Student: The target is the exodeoxyribonuclease VII small subunit from Gammaproteobacteria.

Its sequence: MSRDTYEANIAFIEQTVKRLERNEVSIDELETLAREFADARKFCADRLTRIESVVQATLGAEEDQSGERT

The starting antibody Fv: VH: EVQLVQSGAEVKKPGSSVKVSCKASGGSFNVYAYSWVRQAPGQGLEWMGVIEPLYGFTNYAQKFQGRVTITADESTSTAYMELSSLRSEDTAVYYCARQAPTLFALMSWGQGTLVTVSS VL: NFMLTQPHSVSESPGKTVTISCTRSSGKILFAPVQWYQQRPGSAPTTVIYEGTKRPSGVPDRFSGSIDSSSNSASLTISGLKTEDEADYYCQSEDLSTGHIVFGGGTKLTVL

Structure prediction before any mutation:
Amino acid sequence: MSRDTYEANIAFIEQTVKRLERNEVSIDELETLAREFADARKFCADRLTRIESVVQATLGAEEDQSGERT
Amino acid sequence: EVQLVQSGAEVKKPGSSVKVSCKASGGSFNVYAYSWVRQAPGQGLEWMGVIEPLYGFTNYAQKFQGRVTITADESTSTAYMELSSLRSEDTAVYYCARQAPTLFALMSWGQGTLVTVSS
Amino acid sequence: NFMLTQPHSVSESPGKTVTISCTRSSGKILFAPVQWYQQRPGSAPTTVIYEGTKRPSGVPDRFSGSIDSSSNSASLTISGLKTEDEADYYCQSEDLSTGHIVFGGGTKLTVL
Repeated sequence: MSRDTYEANIAFIEQTVKRLERNEVSIDELETLAREFADARKFCADRLTRIESVVQATLGAEEDQSGERT
Repeated sequence: EVQLVQSGAEVKKPGSSVKVSCKASGGSFNVYAYSWVRQAPGQGLEWMGVIEPLYGFTNYAQKFQGRVTITADESTSTAYMELSSLRSEDTAVYYCARQAPTLFALMSWGQGTLVTVSS
Repeated sequence: NFMLTQPHSVSESPGKTVTISCTRSSGKILFAPVQWYQQRPGSAPTTVIYEGTKRPSGVPDRFSGSIDSSSNSASLTISGLKTEDEADYYCQSEDLSTGHIVFGGGTKLTVL
């Protein structure tokens, strides 16, 4: 399964740190895993930034709706 | 892009506490992480800790555990660092710096706040 | 806990190239990409390299970063040295298990 969700990328990050701490990453996989690890961290950063943008837009739309304020 | 503006210089007596503020402007506040880094005169940079305001998560360098408290106020987009039980060796410039969530590059820095601890 | 070791000082003439090293004592540097900060006297640090090799907007392309996984080290290379490059330079990485940030001891660059 590809890592298409925030939760999947977080799980991959956490598991990779555990594998590194336990010396469970082979020399053959090292550079590929490091690249995937960097990508997962960037995916999470971008997703959090995008979610906040959507929340701000939703709150702004609610404030602009109807025009009545009390 | 983002500007981090810190509170002004302070002179403190040994044994007291100091609280430095760092106001973020020009962008979102809650989703980013805010680190505090200090620099004693003629010395290098020393990381103190970080806050992620969205979840209230904090993480402190072991050296400062028990003396440092980092907080955030979402309504004012301001991070705070409080250092207690001050000693003369705590005399330093204190910087705040912003980093993206899950990442560790300090991409934006405040101007620094000089804290002088003297009797 | 790990250390990042930098030379205390380096010097070079204008127009030349200098390389500042940053060696990590434990844990794989490849998974904790190094940032580089420039600090001119009396000023706050600024970021010149992040994620090992990337330049923030506004940083000249004569600044470059590299990682050597076999020596567990990073390097900052400044080509075409200018007198304005005279500053202190710090490398920085993180401890993956604790999430703590660690700085190198800093390198004073003198442009003669």

Tutor: Every structure and outcome here is a model's prediction, and none is a measurement.

Student: Numbering sequentially along the heavy chain (HC) and light chain (LC), the first edit is HC T102F. What does it do?

Tutor: HC T102, in CDR-H3, hydrogen-bonds to the backbone of target R41. The edit is predicted to strengthen binding and becomes part of the running best. Phenylalanine gives up that bond but lies against target Y6, I10, R41 and C44. Covering this largely nonpolar patch with a bigger hydrophobic side chain probably outweighs the loss.

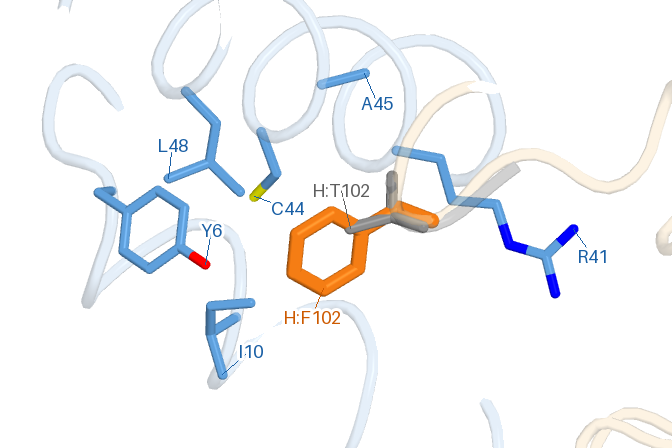
HC T102F, with the old side chain gray, the new one orange, and target Y6, I10, R41, C44, A45 and L48 blue. The close-ups each come from a single predicted structure, whose polar contacts are dashed; the discussion ignores those that don't recur across predictions.

Student: What about LC F31Y?

Tutor: This CDR-L1 phenylalanine nestles among target T16, L20, L30, L33, A34 and F37. With tyrosine, the design is far less likely to bind, by the model, so the edit is dropped. No reliable bound arrangement emerges. The pocket seems fitted to a plain phenyl ring, and a buried hydroxyl would need both room and a hydrogen-bond partner.

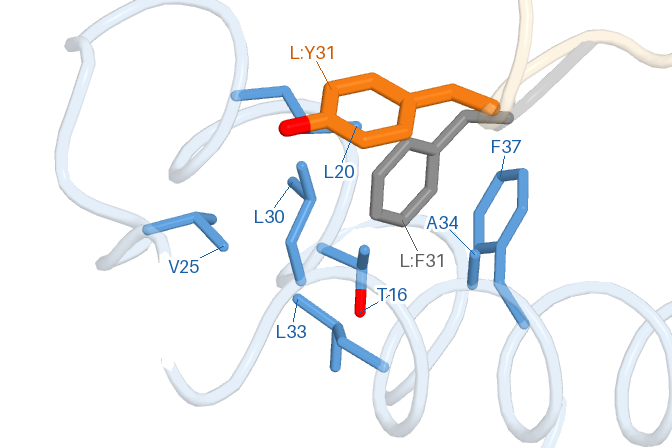
LC F31Y, overlaid on the earlier pose among target L20, L30, L33, A34 and F37.

Student: How does HC F104N fare?

Tutor: HC F104, in CDR-H3, rests against target R41. The edit is predicted to be severely damaging, and phenylalanine stays. The model cannot place this variant with confidence. An aromatic ring can offer arginine a broad face and a cation–pi attraction, which a small amide presumably cannot replace.

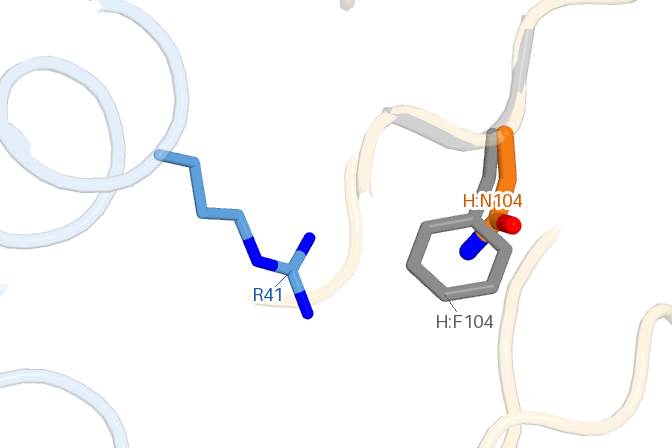
HC F104N, overlaid on the earlier pose beside target R41.

Student: And HC A100E, in the same loop?

Tutor: HC A100 only grazes target A45. Glutamate is predicted to weaken binding greatly and is rejected. The variant's position on the target is uncertain, but a longer, charged side chain may be hard to accommodate where a methyl group sat. A light contact need not mean spare room.

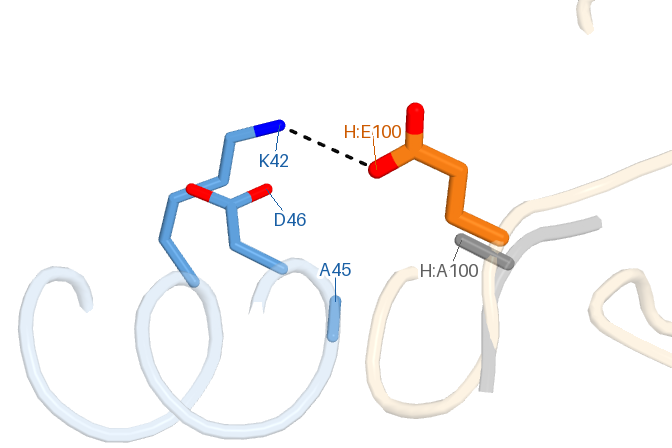
HC A100E near target K42, A45 and D46.

Student: What happens with HC S28R?

Tutor: This CDR-H1 serine just brushes target E52. By the model, the variant is much less likely to bind, so the running best stands. One might expect arginine to pair with the glutamate, but no dependable complex is predicted. The serine's faint contact does not explain so large an effect.

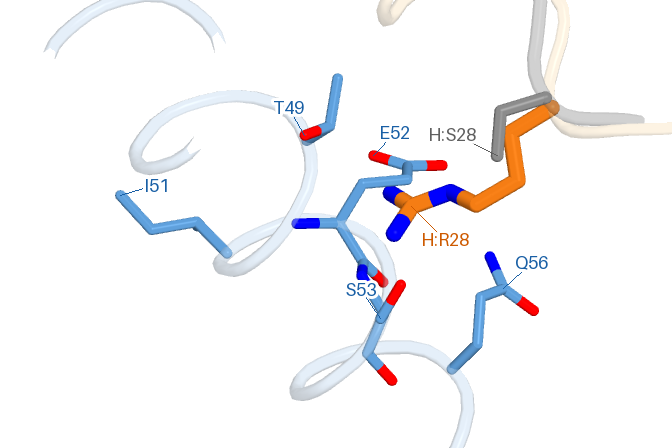
HC S28R, overlaid on the earlier pose near target T49, E52, S53 and Q56.

Student: What does HC V31N do?

Tutor: HC V31, also in CDR-H1, sits against target T49 and E52. The edit is predicted to be damaging and is not kept. The new contacts cannot be read with confidence. Asparagine is close to valine in size but polar and differently shaped, so it may lose a snug nonpolar fit against the helix.

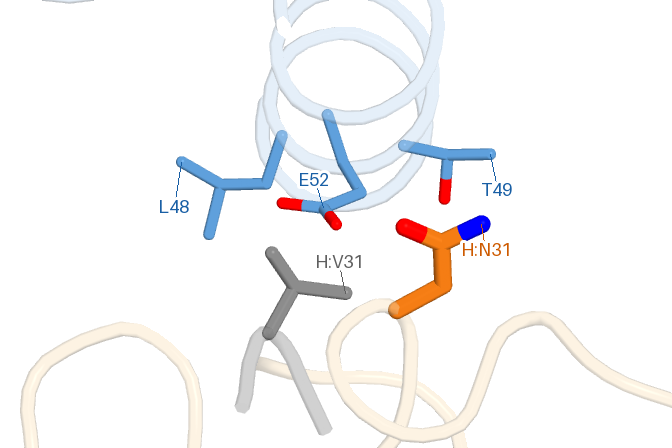
HC V31N beside target L48, T49 and E52.

Student: How about LC K28F?

Tutor: LC K28, in CDR-L1, lies across target L20 and L30. Phenylalanine is predicted to be advantageous and joins the running best. It touches the same leucines, while elsewhere HC P101 gains contact with target T49. Leucines offer a charge nothing to pair with, so an aromatic ring probably suits them better than lysine does.

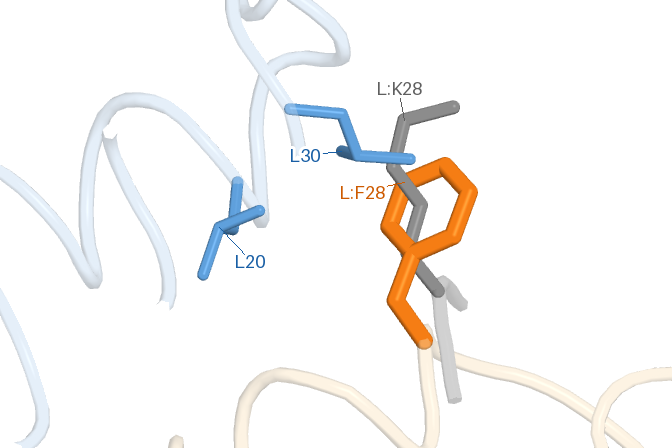
LC K28F with target L20 and L30.

Student: What comes of HC L103A?

Tutor: This CDR-H3 leucine leans on target R41 and A45. Shortening it is predicted to weaken binding, so leucine remains. Alanine makes no lasting contact with the target. HC F102 picks up target A45, but HC Y32 loses target T49. The leucine's reach is probably needed to fill this part of the interface.

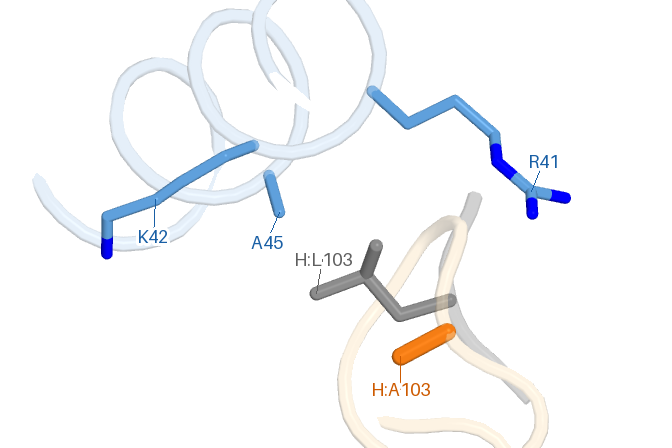
HC L103A near target R41, K42 and A45.

Student: And HC N30R?

Tutor: HC N30, in CDR-H1, hardly reaches target E52. With arginine the design is more likely to bind, by the model, and becomes the running best. HC R30 lies along target E52 and forms a salt bridge with it, the likely source of the gain. Compare HC S28R, near the same glutamate: a complementary charge seems to help only from a suitable position.

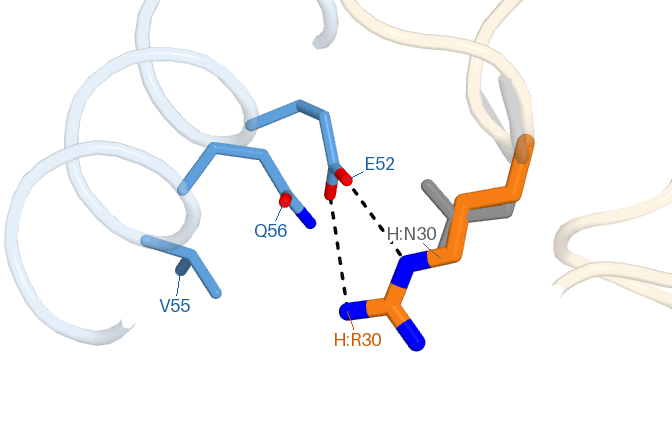
HC N30R with target E52, V55 and Q56.

Student: What is the prediction for LC F31H?

Tutor: LC F31 still occupies the pocket of target T16, L20, L30, L33, A34 and F37, and its backbone hydrogen-bonds to target R41. Histidine is predicted to be highly damaging and is discarded. The model finds no convincing placement for the variant. Being aromatic is apparently not enough, as this smaller, more polar ring is a poor match for an oily pocket.

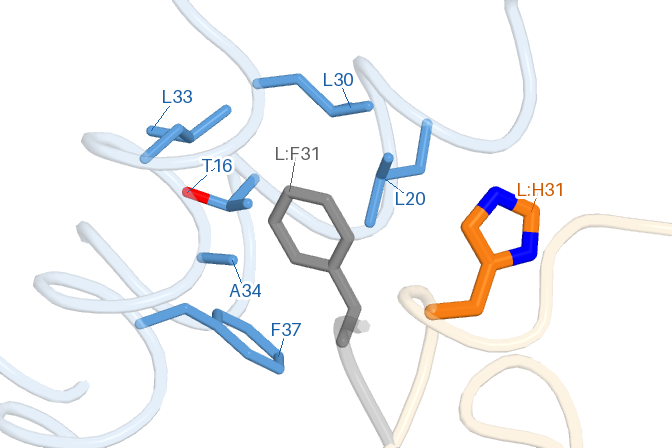
LC F31H, overlaid on the earlier pose among target T16, L20, L30, L33, A34 and F37.

Student: How does HC V31K compare with the running best?

Tutor: There, HC V31 touches target L48, T49 and E52. Lysine makes the design less likely to bind, by the model, and valine is retained. HC K31 keeps only target T49 and forms no salt bridge with target E52, while HC Y32 and HC P101 both lose target T49. The long side chain may disturb the close fit around it.

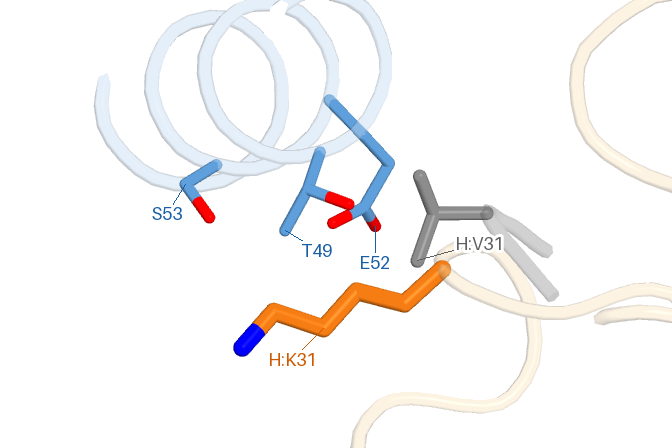
HC V31K near target T49, E52 and S53, with the old binder overlaid on the new pose.

Student: What about LC F31V?

Tutor: The phenylalanine spans that same target pocket, from T16 to F37. Valine is predicted to weaken binding and is not carried forward. It reaches only target L20 and A34, and the backbone bond to target R41 is gone. LC L96 also loses target V17, and LC S97 its hydrogen bond to target E21. In exchange, HC Y55 hydrogen-bonds to target Y6 and touches target L48, and the HC F102 backbone bonds to target R41. Valine probably underfills the pocket, though staying nonpolar may be why it costs less than tyrosine or histidine.

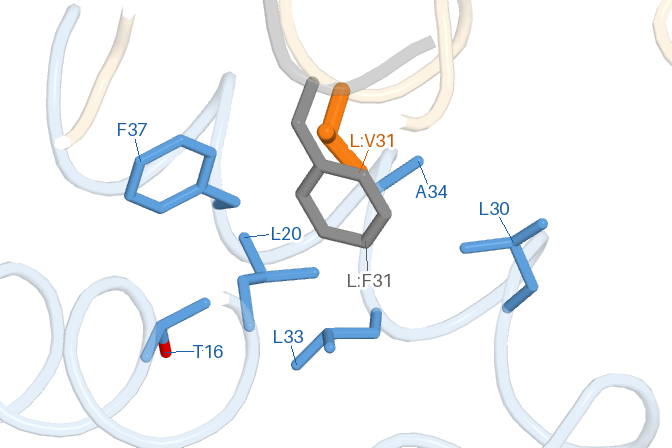
LC F31V among target T16, L20, L30, L33, A34 and F37.

Student: What does the trial of HC F57K show?

Tutor: HC F57, in CDR-H2, has no consistent contact with the target. The edit is predicted to be tolerated, with no clear gain, so the running best is unchanged. Lysine makes no stable contact either, which probably explains why such a different side chain matters so little.

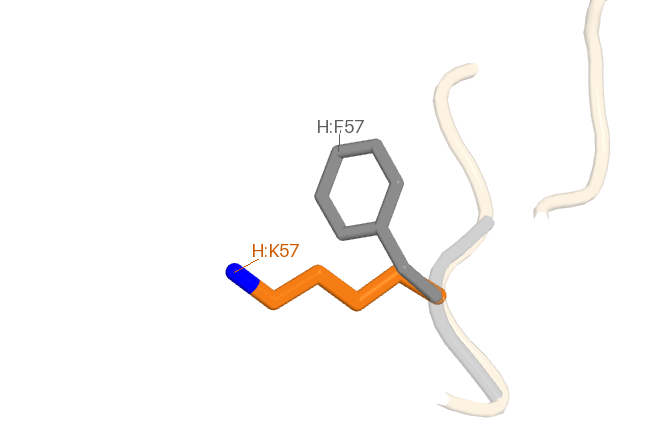
HC F57K, with no target residue close enough to be drawn.

Student: And HC F102L?

Tutor: HC F102 now covers target Y6, I10, R41, C44 and L48. The leucine variant is about as likely to bind, by the model, and the running best keeps phenylalanine. Leucine retains only target C44, so the contacts do not account for the tie. A sizeable hydrophobic side chain may be enough here, aromatic or not.

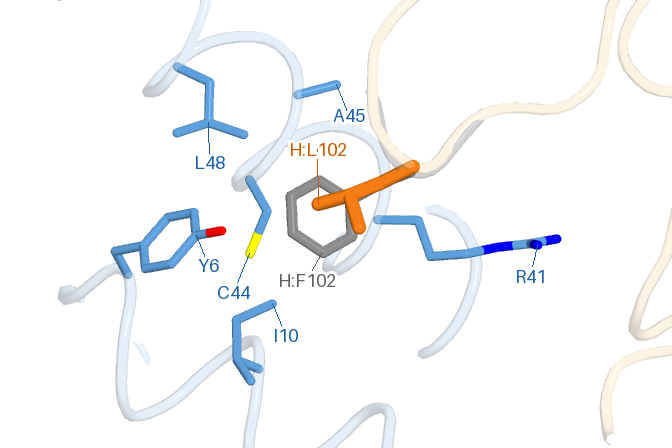
HC F102L with target Y6, I10, R41, C44, A45 and L48.

Student: How does LC F28W turn out?

Tutor: LC F28 rests on target L20 and L30. Tryptophan is predicted to leave binding about the same, and it is not adopted. It touches only target L30. Either ring seems to provide enough nonpolar surface, with no apparent reward for extra bulk.

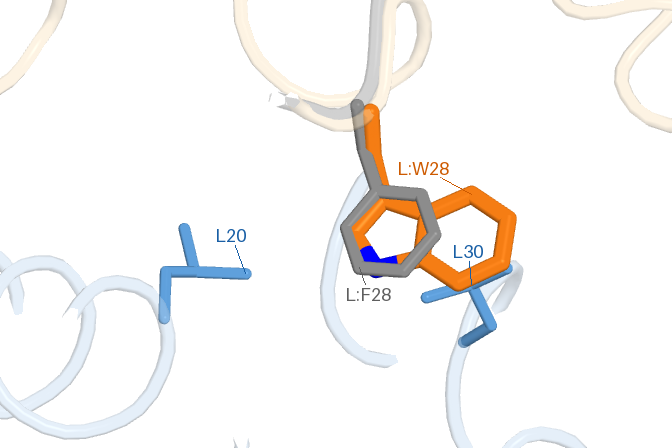
LC F28W beside target L20 and L30.

Student: What happens with LC A32D?

Tutor: This CDR-L1 alanine makes only glancing contact with target R41. The edit is predicted to weaken binding sharply, so alanine stays. Aspartate also just skims the arginine and forms no salt bridge. Meanwhile LC F31 loses target T16, and LC S97 its hydrogen bond to target E21. A carboxylate may be costly here if it is partly shielded from water without gaining a partner.

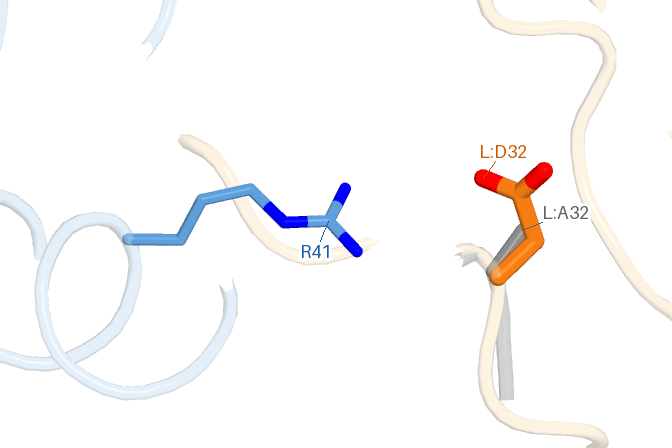
LC A32D near target R41.

Student: And HC V31I?

Tutor: HC V31 meets target L48, T49 and E52. Isoleucine adds just a methylene group, yet it is predicted to be damaging and is set aside. It holds target T49 and E52 but loses L48. HC Y32 and HC P101 lose target T49 and LC F31 loses target T16, although LC S97 gains packing against target E21. Together with asparagine and lysine, this suggests a site that needs both valine's compact shape and its nonpolar character.

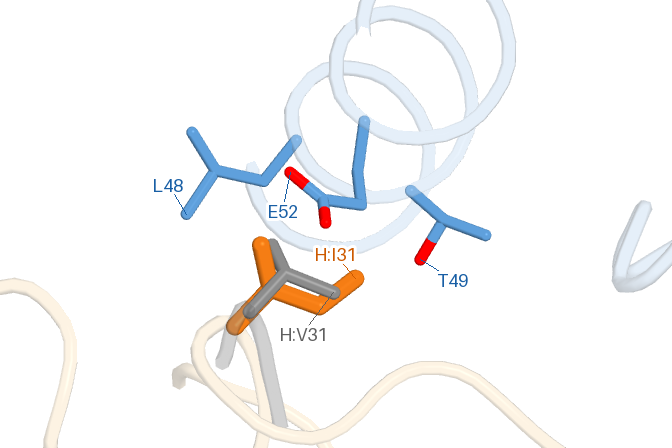
HC V31I beside target L48, T49 and E52.

Student: Which design is best overall?

Tutor: The one carrying HC T102F, LC K28F and HC N30R. It is far more likely to bind than the starting design, by the model, and its interface is predicted with moderate confidence.

Its sequence: VH: EVQLVQSGAEVKKPGSSVKVSCKASGGSFRVYAYSWVRQAPGQGLEWMGVIEPLYGFTNYAQKFQGRVTITADESTSTAYMELSSLRSEDTAVYYCARQAPFLFALMSWGQGTLVTVSS VL: NFMLTQPHSVSESPGKTVTISCTRSSGFILFAPVQWYQQRPGSAPTTVIYEGTKRPSGVPDRFSGSIDSSSNSASLTISGLKTEDEADYYCQSEDLSTGHIVFGGGTKLTVL

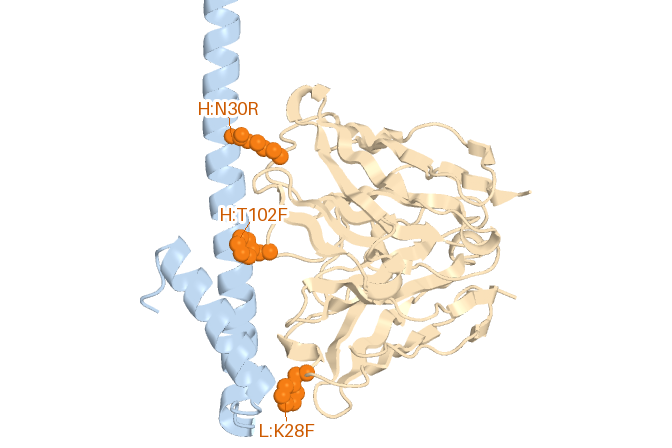
The whole final complex, with the target pale blue, the binder pale orange, and the side chains from HC N30R, HC T102F and LC K28F as orange spheres.

Student: So what does this target want from a binder?

Tutor: The predictions favor hydrophobic side chains fitted to its helices. They prefer phenylalanine at LC 31, in the pocket around target L20, L33 and F37, and an aromatic ring at LC 28 over target L20 and L30. In CDR-H3 they favor phenylalanine or leucine at HC 102, leucine at HC 103 and phenylalanine at HC 104, gathered around target R41, C44 and A45. Near target E52, they favor a compact valine at HC 31 and a salt-bridging arginine at HC 30.

Other modelled contacts are not tested by any edit. HC Y32 and HC P101 meet target T49, LC L30 touches target E31 and A34, and LC L96 lies on target V17 and F37. LC E94 forms a salt bridge with target R41, and LC S97 a hydrogen bond with target E21.

The predictions argue against polar rings or a small side chain at LC 31, smaller residues at HC 103 and HC 104, and larger or more polar ones at HC 31. They also disfavor replacing small, lightly touching residues with charged ones, as in HC A100E, HC S28R and LC A32D, even when the target has an opposite charge nearby.